# Editing a nanobody against a TetR family regulator

The target is a TetR family transcriptional regulator from Bacillales.

Target sequence: MPKITFFNLPEDKRENLVHAAKKEFARVPLYQASISNIIKDAKIPRGSFYQYFDDKEDAFFYLLNSHVSAYKLHFLEMLRKNNGDIFDAMIDFYTTIITEEKENLQFLRNLFLNMTHRIENVMARSFGENDLNEDFKKISNLINKERLNIQHEHEIFHMMQIISSVTFHNIVKKFAGELPFEEAVNNYRTEIYLLKKGFVSG

Starting nanobody, numbered sequentially along the chain: QVQLVETGGGLVQPGGSLRLSCTASGFTFSKSILTWYRQAPGKQRELVAVIVSLKSGTNYTDSVRGRFTISRDNTKNMVYLQMNSLKPEDTAVYYCNVHTSDSWGQGTQVTVSS

The predicted pose of the binder on its target:
């Protein structure tokens, strides 16, 4: 967790430091990241980094939690905009992830191609770890269940786990294979429609 | 009811430019992902460009990247496609849409010929 001195920074200086950190984590994966590059880009004195963060991992997970929180809010918005149609919401969500600006795409690429247990836990916690979790319940309450062939919360949770696994795989394929944008969208749409056939009655 | 009206097509010489416009109604425009597709005679409709709602991010099929620009005006509920350096292979009927919709407008014809 960032130190109190980080949160006491003027907004423009805090944003500058966060941007410098994000630029470094977009350049290379976390394990290769250099605090020296962050402080040079932020134009802060040597050693000032440790006034704000315990280490580079502290800065990275602050950024990761911020991104995950923003994407969760955007996902909920997509679900509402699609009238609770989870399949359409996921197609919109996937398309959004792979249509980010260049720096954000490189950050996401490094993230998804270098997944760790700690990174997975941050993502799982934000979208609900089980069918009793309040974040999962919020999502489940927005899902239109009228046309689904399953109704119990436990089954809805596992439907979401299946969709999430397909989504994760497609994101990794897009980045690792450097797939053309329209191919990635078309492949994902096809797979989601196949899943939909398994979950929708009639 | 989703309604989509495409305009701005026409006949243009190679190297020329056109700006397509799409008026959209019947949905929450500012939160929607908007697309342009095209369909050449005898071919399947293909995705050309997308503009997402998050930070108005854009993406393109490789054949138009650097030549075409998608944009949106949330106050007017309009999406645009600026097409520069047009080539004969860009000849097609162009359609705008909401990303997950299977409803289509009439499209607008773009013909690139000398």
């Amino acid at each position: 967790m960032p130190k109190i001195t980080f949160f006491n920074l003027p907004e423009d200086k805090r944003e500058n430091l966060v941007h410098a950190a994000k630029k470094e984590f977009a350049r290379v994966p976390l394990y290769q990241a250099s605090i020296s590059n962050i402080i040079k880009d932020a134009k802060i004195p040597r050693g000032s980094f440790y006034q704000y963060f315990d280490d580079k991992e502290d800065a990275f997970f602050y950024l990761l939690n911020s991104h995950v929180s923003a994407y969760k809010l955007h996902f909920l918005e997509m679900l509402r905009k699609n009238n609770g149609d989870i399949f359409d919401a996921m197609i919109d969500f996937y398309t959004t992830i792979i249509t980010e600006e260049k720096e954000n795409l490189q950050f996401l690429r490094n993230l998804f191609l270098n997944m760790t247990h700690r990174i997975e836990n941050v993502m799982a916690r934000s979208f609900g770890e089980n069918d009793l979790n309040e974040d999962f319940k919020k999502i489940s309450n927005l899902i239109n269940k009228e046309r689904l062939n399953i109704q119990h919360e436990h089954e809805i949770f596992h439907m979401m786990q299946i969709i999430s696994s397909v989504t994760f795989h497609n994101i990794v394929k897009k980045f690792a294979g450097e797939l053309p944008f329209e191919e990635a969208v078309n492949n994902y749409r096809t797979e989601i429609y196949l899943l939909k056939k398994g979950f929708v009655s009639g | 009811q989703v309604q989509l009206v495409e305009t701005g097509g026409g006949l243009v010489q190679p190297g020329g430019s056109l700006r397509l416009s799409c008026t959209a109604s019947g949905f929450t425009f500012s939160k929607s992902i908007l697309t342009w597709y095209r369909q050449a005679p005898g071919k399947q409709r293909e995705l050309v460009a997308v503009i997402v709602s998050l930070k108005s991010g854009t993406n393109y099929t490789d054949s138009v990247r650097g030549r075409f620009t998608i944009s949106r005006d949330n106050t007017k509920n309009m999406v645009y496609l600026q097409m520069n350096s047009l080539k004969p292979e860009d000849t097609a009927v162009y359609y705008c849409n909401v990303h997950t919709s299977d409803s289509w407008g009439q499209g607008t014809q773009v013909t690139v010929s000398s």

All structures and binding outcomes here are predictions, with no experimental measurements behind them.

1. Q: Does V50->F in the binder's CDR2 make predicted binding better or worse than in the starting design? A: Far worse. V50 rests against target F181, whereas the phenylalanine variant has no reliable modelled placement on the target. The ring is probably too bulky for a space that suits valine. The starting design remains the parent sequence, on which the next edit is made.

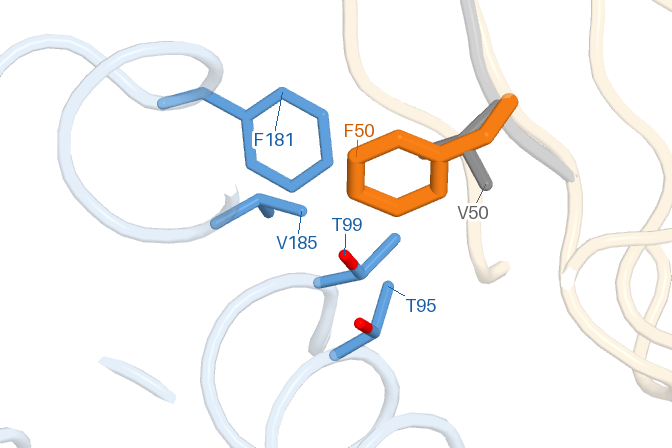
V50->F laid onto the earlier design's pose, with the old side chain gray, the new one orange and target T95, T99, F181 and V185 blue. Only one of the repeated predictions is pictured each time, with dashes for its possible hydrogen bonds; the text goes by what most predictions agree on, which may be fewer bonds.

2. Q: Should I expect S53->Q in CDR2 to leave binding intact, or change it? A: Expect a change for the worse. S53 only grazes target H74 and M78, and with glutamine the binder's position becomes uncertain. A longer side chain may be hard to accommodate here, even though serine contributes little direct contact. The parent sequence keeps S53.

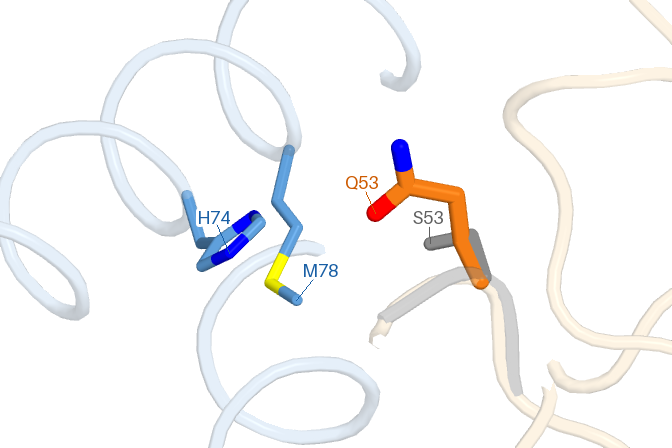
S53->Q with target H74 and M78.

3. Q: How does G57->R in CDR2 look for binding? A: Promising: predicted binding improves. Glycine hardly reaches target T99, while arginine lies against target T99, E100 and E101 and forms salt bridges with both glutamates. A long, positive side chain suits this acidic loop, which seems to outweigh the lost contact between binder V52 and target T95. R57 joins the parent sequence.

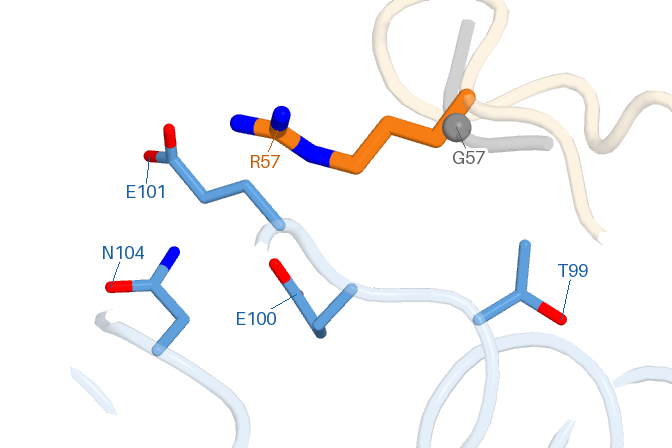
G57->R with target T99, E100, E101 and N104.

4. Q: Do I33->V in CDR1 and N59->L in CDR2 leave binding better or worse than in the parent sequence? A: Far worse in the prediction, with no dependable bound arrangement. In the parent sequence, I33 touches target D92, and N59 hydrogen-bonds to the backbone of target I98 while sitting against target T99 and F181. Leucine's side chain cannot make that bond, and valine shortens the reach toward D92. Either could be responsible, and neither edit is kept.

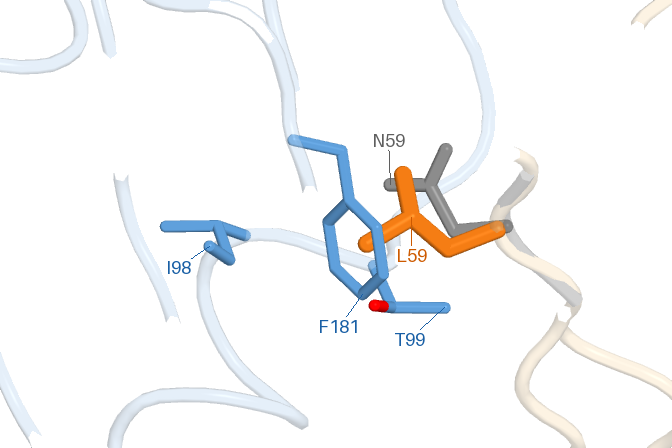
N59->L laid onto the earlier design's pose, with target I98, T99 and F181.

5. Q: Should I expect T100->H in CDR3 to preserve binding, or alter it? A: Alter it, with weaker binding predicted. Binder T100 hydrogen-bonds to target N82 and contacts target D88 and I91. Histidine keeps the latter contacts but loses the bond, and neighboring binder H99 loses a hydrogen bond to target R189. A new backbone hydrogen bond from binder L47 to target E182 apparently does not compensate. The threonine stays.

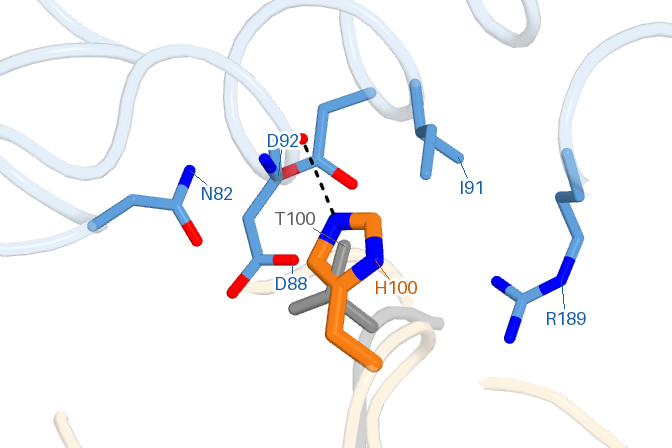
T100->H with target N82, D88, I91, D92 and R189.

6. Q: How does T28->E in CDR1 look for binding? A: Favorable: modelled binding improves. Neither side chain makes a lasting contact with the target, and binder R57 loses its salt bridge to target E101, so the contacts do not explain the gain. E28 is carried forward.

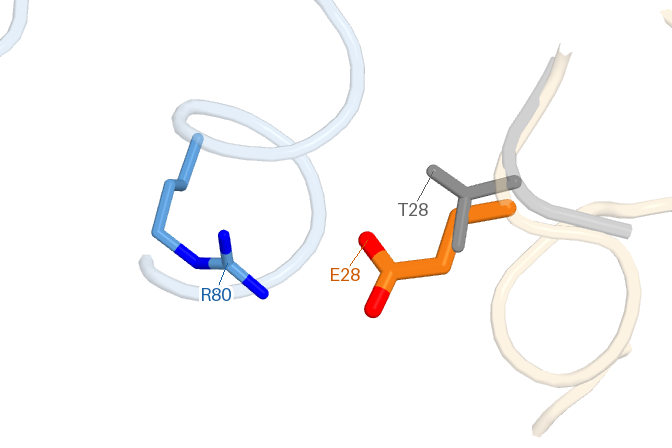
T28->E with target R80.

7. Q: With E28 now in the binder, does T100->H leave binding better or worse than in the parent sequence? A: Far worse, as computed. Both side chains lie against target D88 and I91, and histidine adds hydrogen bonds to target D92 and the D88 backbone. Binder L47 also gains a backbone bond to target E182, and binder R57 regains its bridge to target E101. However, binder H99 loses both its side-chain and backbone bonds to target R189. Binder T61 also stops packing against target E182, and binder E46 brings a like charge close to that glutamate. Both histidine trials weaken the link from H99 to R189, suggesting that it matters more than the added bonds. The edit is dropped.

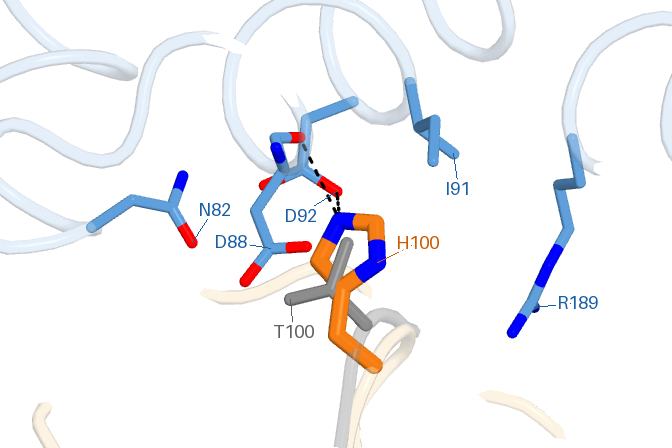
T100->H with target N82, D88, I91, D92 and R189.

8. Q: Should I expect V52->F in CDR2 to leave binding intact, or change it? A: Expect a large change for the worse. V52 sits against target T99, but the phenylalanine variant cannot be placed with confidence. As at binder position 50, an aromatic ring probably crowds a closely fitting surface. The parent sequence keeps V52.

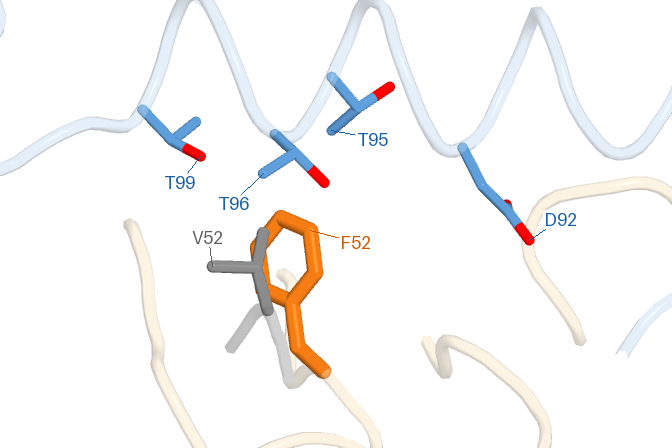
V52->F with target D92, T95, T96 and T99.

9. Q: How does I33->N in CDR1 look for binding? A: Promising, with stronger binding predicted. Isoleucine presents only hydrocarbon to target D92, whereas asparagine hydrogen-bonds to both its side chain and its backbone. A polar partner plausibly suits this aspartate better. Elsewhere, binder V50 gains contact with target T95 and binder R57 recovers its salt bridge to target E101, while binder K31 loses one to target E77. N33 enters the parent sequence.

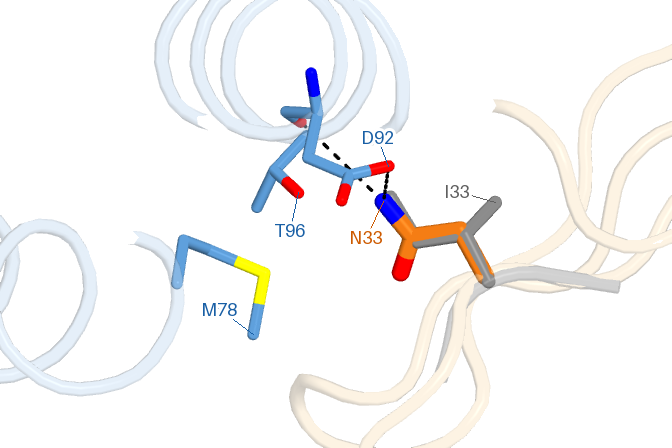
I33->N with target M78, D92 and T96.

10. Q: Do T58->K in CDR2 and S101->G in CDR3 leave binding better or worse than in the parent sequence? A: Better, by prediction. Binder position 58 only brushes target T99 before and after, and binder position 101 has no persistent contact in either form. Binder V50 loses contact with target T95, as does binder H99 with target I91. These changes do not account for the improvement, and neither edit can be credited alone. Both are carried forward.

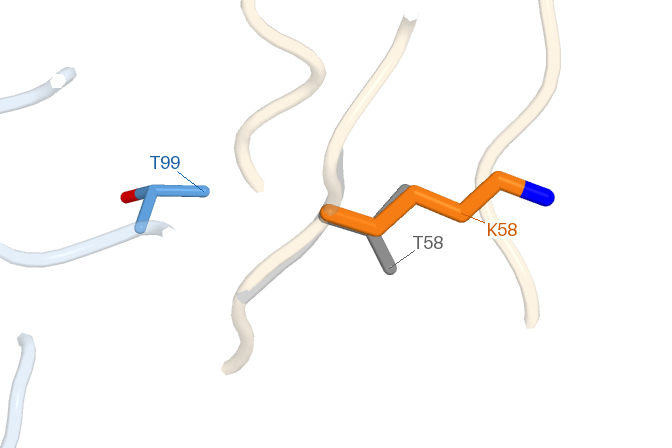
T58->K with target T99.

11. Q: Should I expect R57->S in CDR2 with T100->N in CDR3 to preserve binding, or alter it? A: Alter it: computed binding worsens. Serine touches target T99 and E100 but gives up arginine's salt bridge to E100 and its contact with target E101. Asparagine stays against target D88 and I91, trading threonine's hydrogen bond to target N82 for bonds to target D92, R189 and the D88 backbone. Losing the charge pair is a plausible cost, though the two edits cannot be separated. Neither is kept.

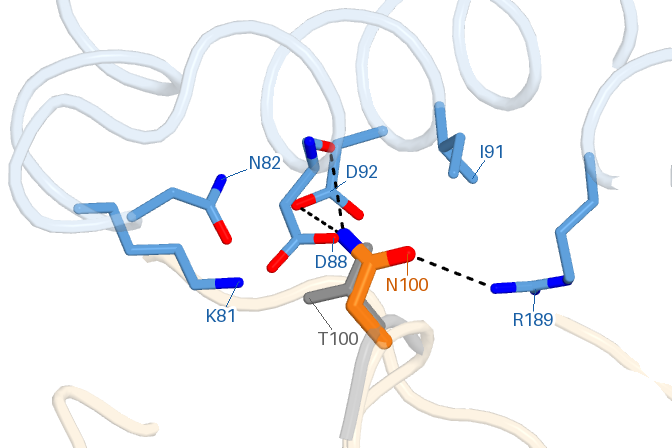
T100->N with target N82, D88, I91, D92 and R189.

12. Q: How does S53->D in CDR2 look for binding? A: Very poor; predicted binding deteriorates sharply. Serine lightly touches target H74 and M78, whereas aspartate forms a salt bridge with target K81. Binder K31 gains a backbone hydrogen bond to that lysine but loses contact with target E77, and binder N33 loses its bond to the backbone of target D92. The new charge pair may come at the expense of CDR1's fit. With glutamine also unfavorable, a small, neutral residue seems preferred, and S53 stays.

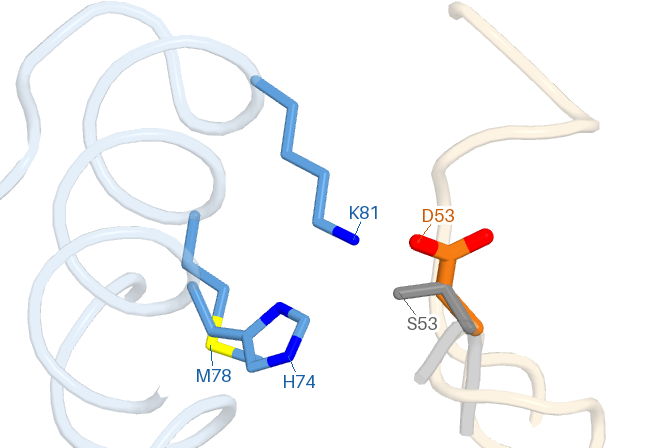
S53->D with target H74, M78 and K81.

13. Q: Does V52->I in CDR2 leave binding better or worse than in the parent sequence? A: Worse, as modelled. Isoleucine keeps valine's contact with target T99 and also reaches target T95 and T96. Yet binder L54 loses contact with T96, binder N33 loses its bond to the backbone of target D92, and binder K31 shifts from target E77 to K81. Together with the phenylalanine result, this suggests that extra bulk here displaces neighboring contacts. V52 is retained.

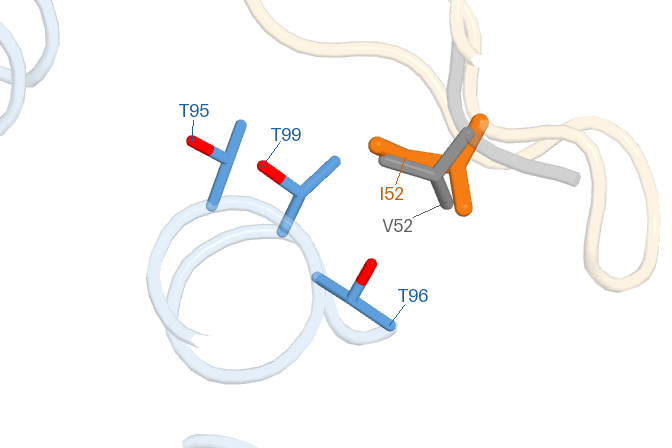
V52->I with target T95, T96 and T99.

14. Q: Should I expect S32->N in CDR1 to leave binding intact, or change it? A: Expect it to weaken. Serine scarcely meets target K81, while asparagine rests against it and forms a hydrogen bond. No contact is lost elsewhere, so the contacts leave the decline unexplained. The parent sequence keeps S32.

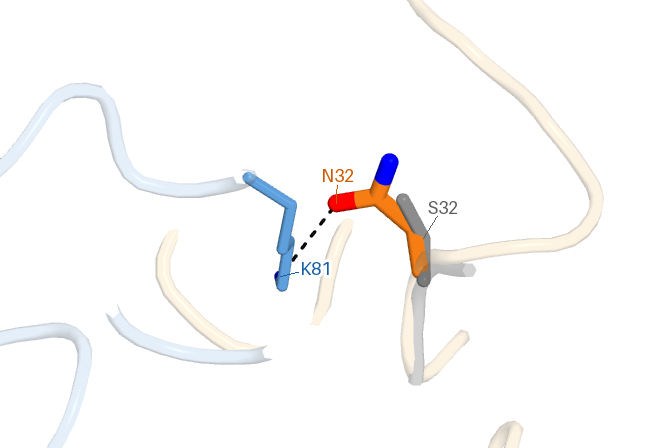
S32->N with target K81.

15. Q: How do K31->E in CDR1 and T100->K in CDR3 look for binding? A: Very poor; predicted binding falls steeply, and no trustworthy bound position emerges. In the parent sequence, K31 lies against target E77, while T100 hydrogen-bonds to target N82 and contacts target D88 and I91. Glutamate could repel E77, and lysine may be too long for threonine's place, but the trial isolates neither effect. Both edits are discarded.

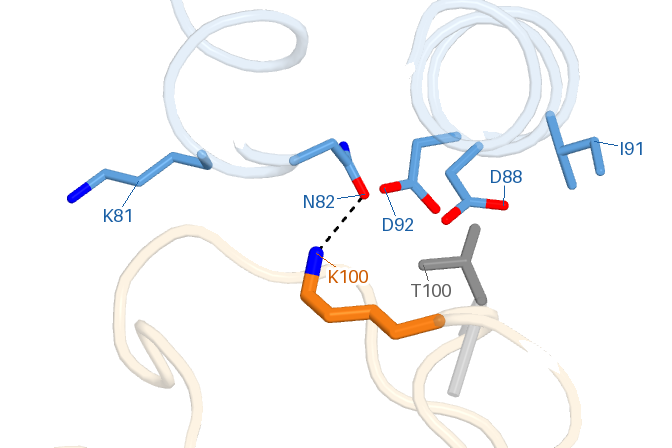
T100->K with target K81, N82, D88, I91 and D92.

The best design comes from trial 10 and carries T28->E, I33->N, G57->R, T58->K and S101->G. It is predicted to bind far better than the starting design, and its interface is modelled with confidence.

Final sequence: QVQLVETGGGLVQPGGSLRLSCTASGFEFSKSNLTWYRQAPGKQRELVAVIVSLKSRKNYTDSVRGRFTISRDNTKNMVYLQMNSLKPEDTAVYYCNVHTGDSWGQGTQVTVSS

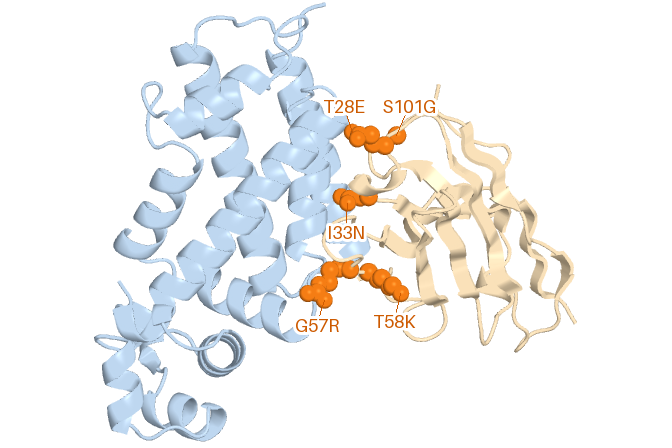
The final complex, with the target pale blue, the binder pale orange and the side chains that differ from the start as orange spheres.

Against this target, the predictions favor polar and charged partners for acidic residues. Asparagine at binder position 33 supplies hydrogen bonds to target D92, and arginine at position 57 reaches the loop bearing target E100 and E101. Binder E28 and the pairing of K58 with G101 are favored too, without an explanation from direct contacts.

The predictions also favor keeping the existing hydrogen bonds and compact packing. In CDR3, H99 bonds to target T95 and R189, beside a small, polar T100 that meets target N82, D88 and I91. In CDR2, N59 bonds to the backbone of target I98, while the aliphatic V50, V52 and L54 cover target F181, T99 and T96, respectively. In CDR1, K31 lies against target E77. The framework contributes L47 against target F181, E182 and V185, and T61 bonded to E182. Binder L47, L54, T61 and H99 are never edited, and K31 and N59 change only alongside other edits, so their roles rest mainly on the modelled contacts.

The predictions disfavor phenylalanine at binder position 50, larger side chains at 52, glutamine or aspartate at 53, asparagine at 32 and histidine at 100. Several of these edits add a contact yet lower predicted binding, so weigh each new interaction against what the rest of the interface gives up.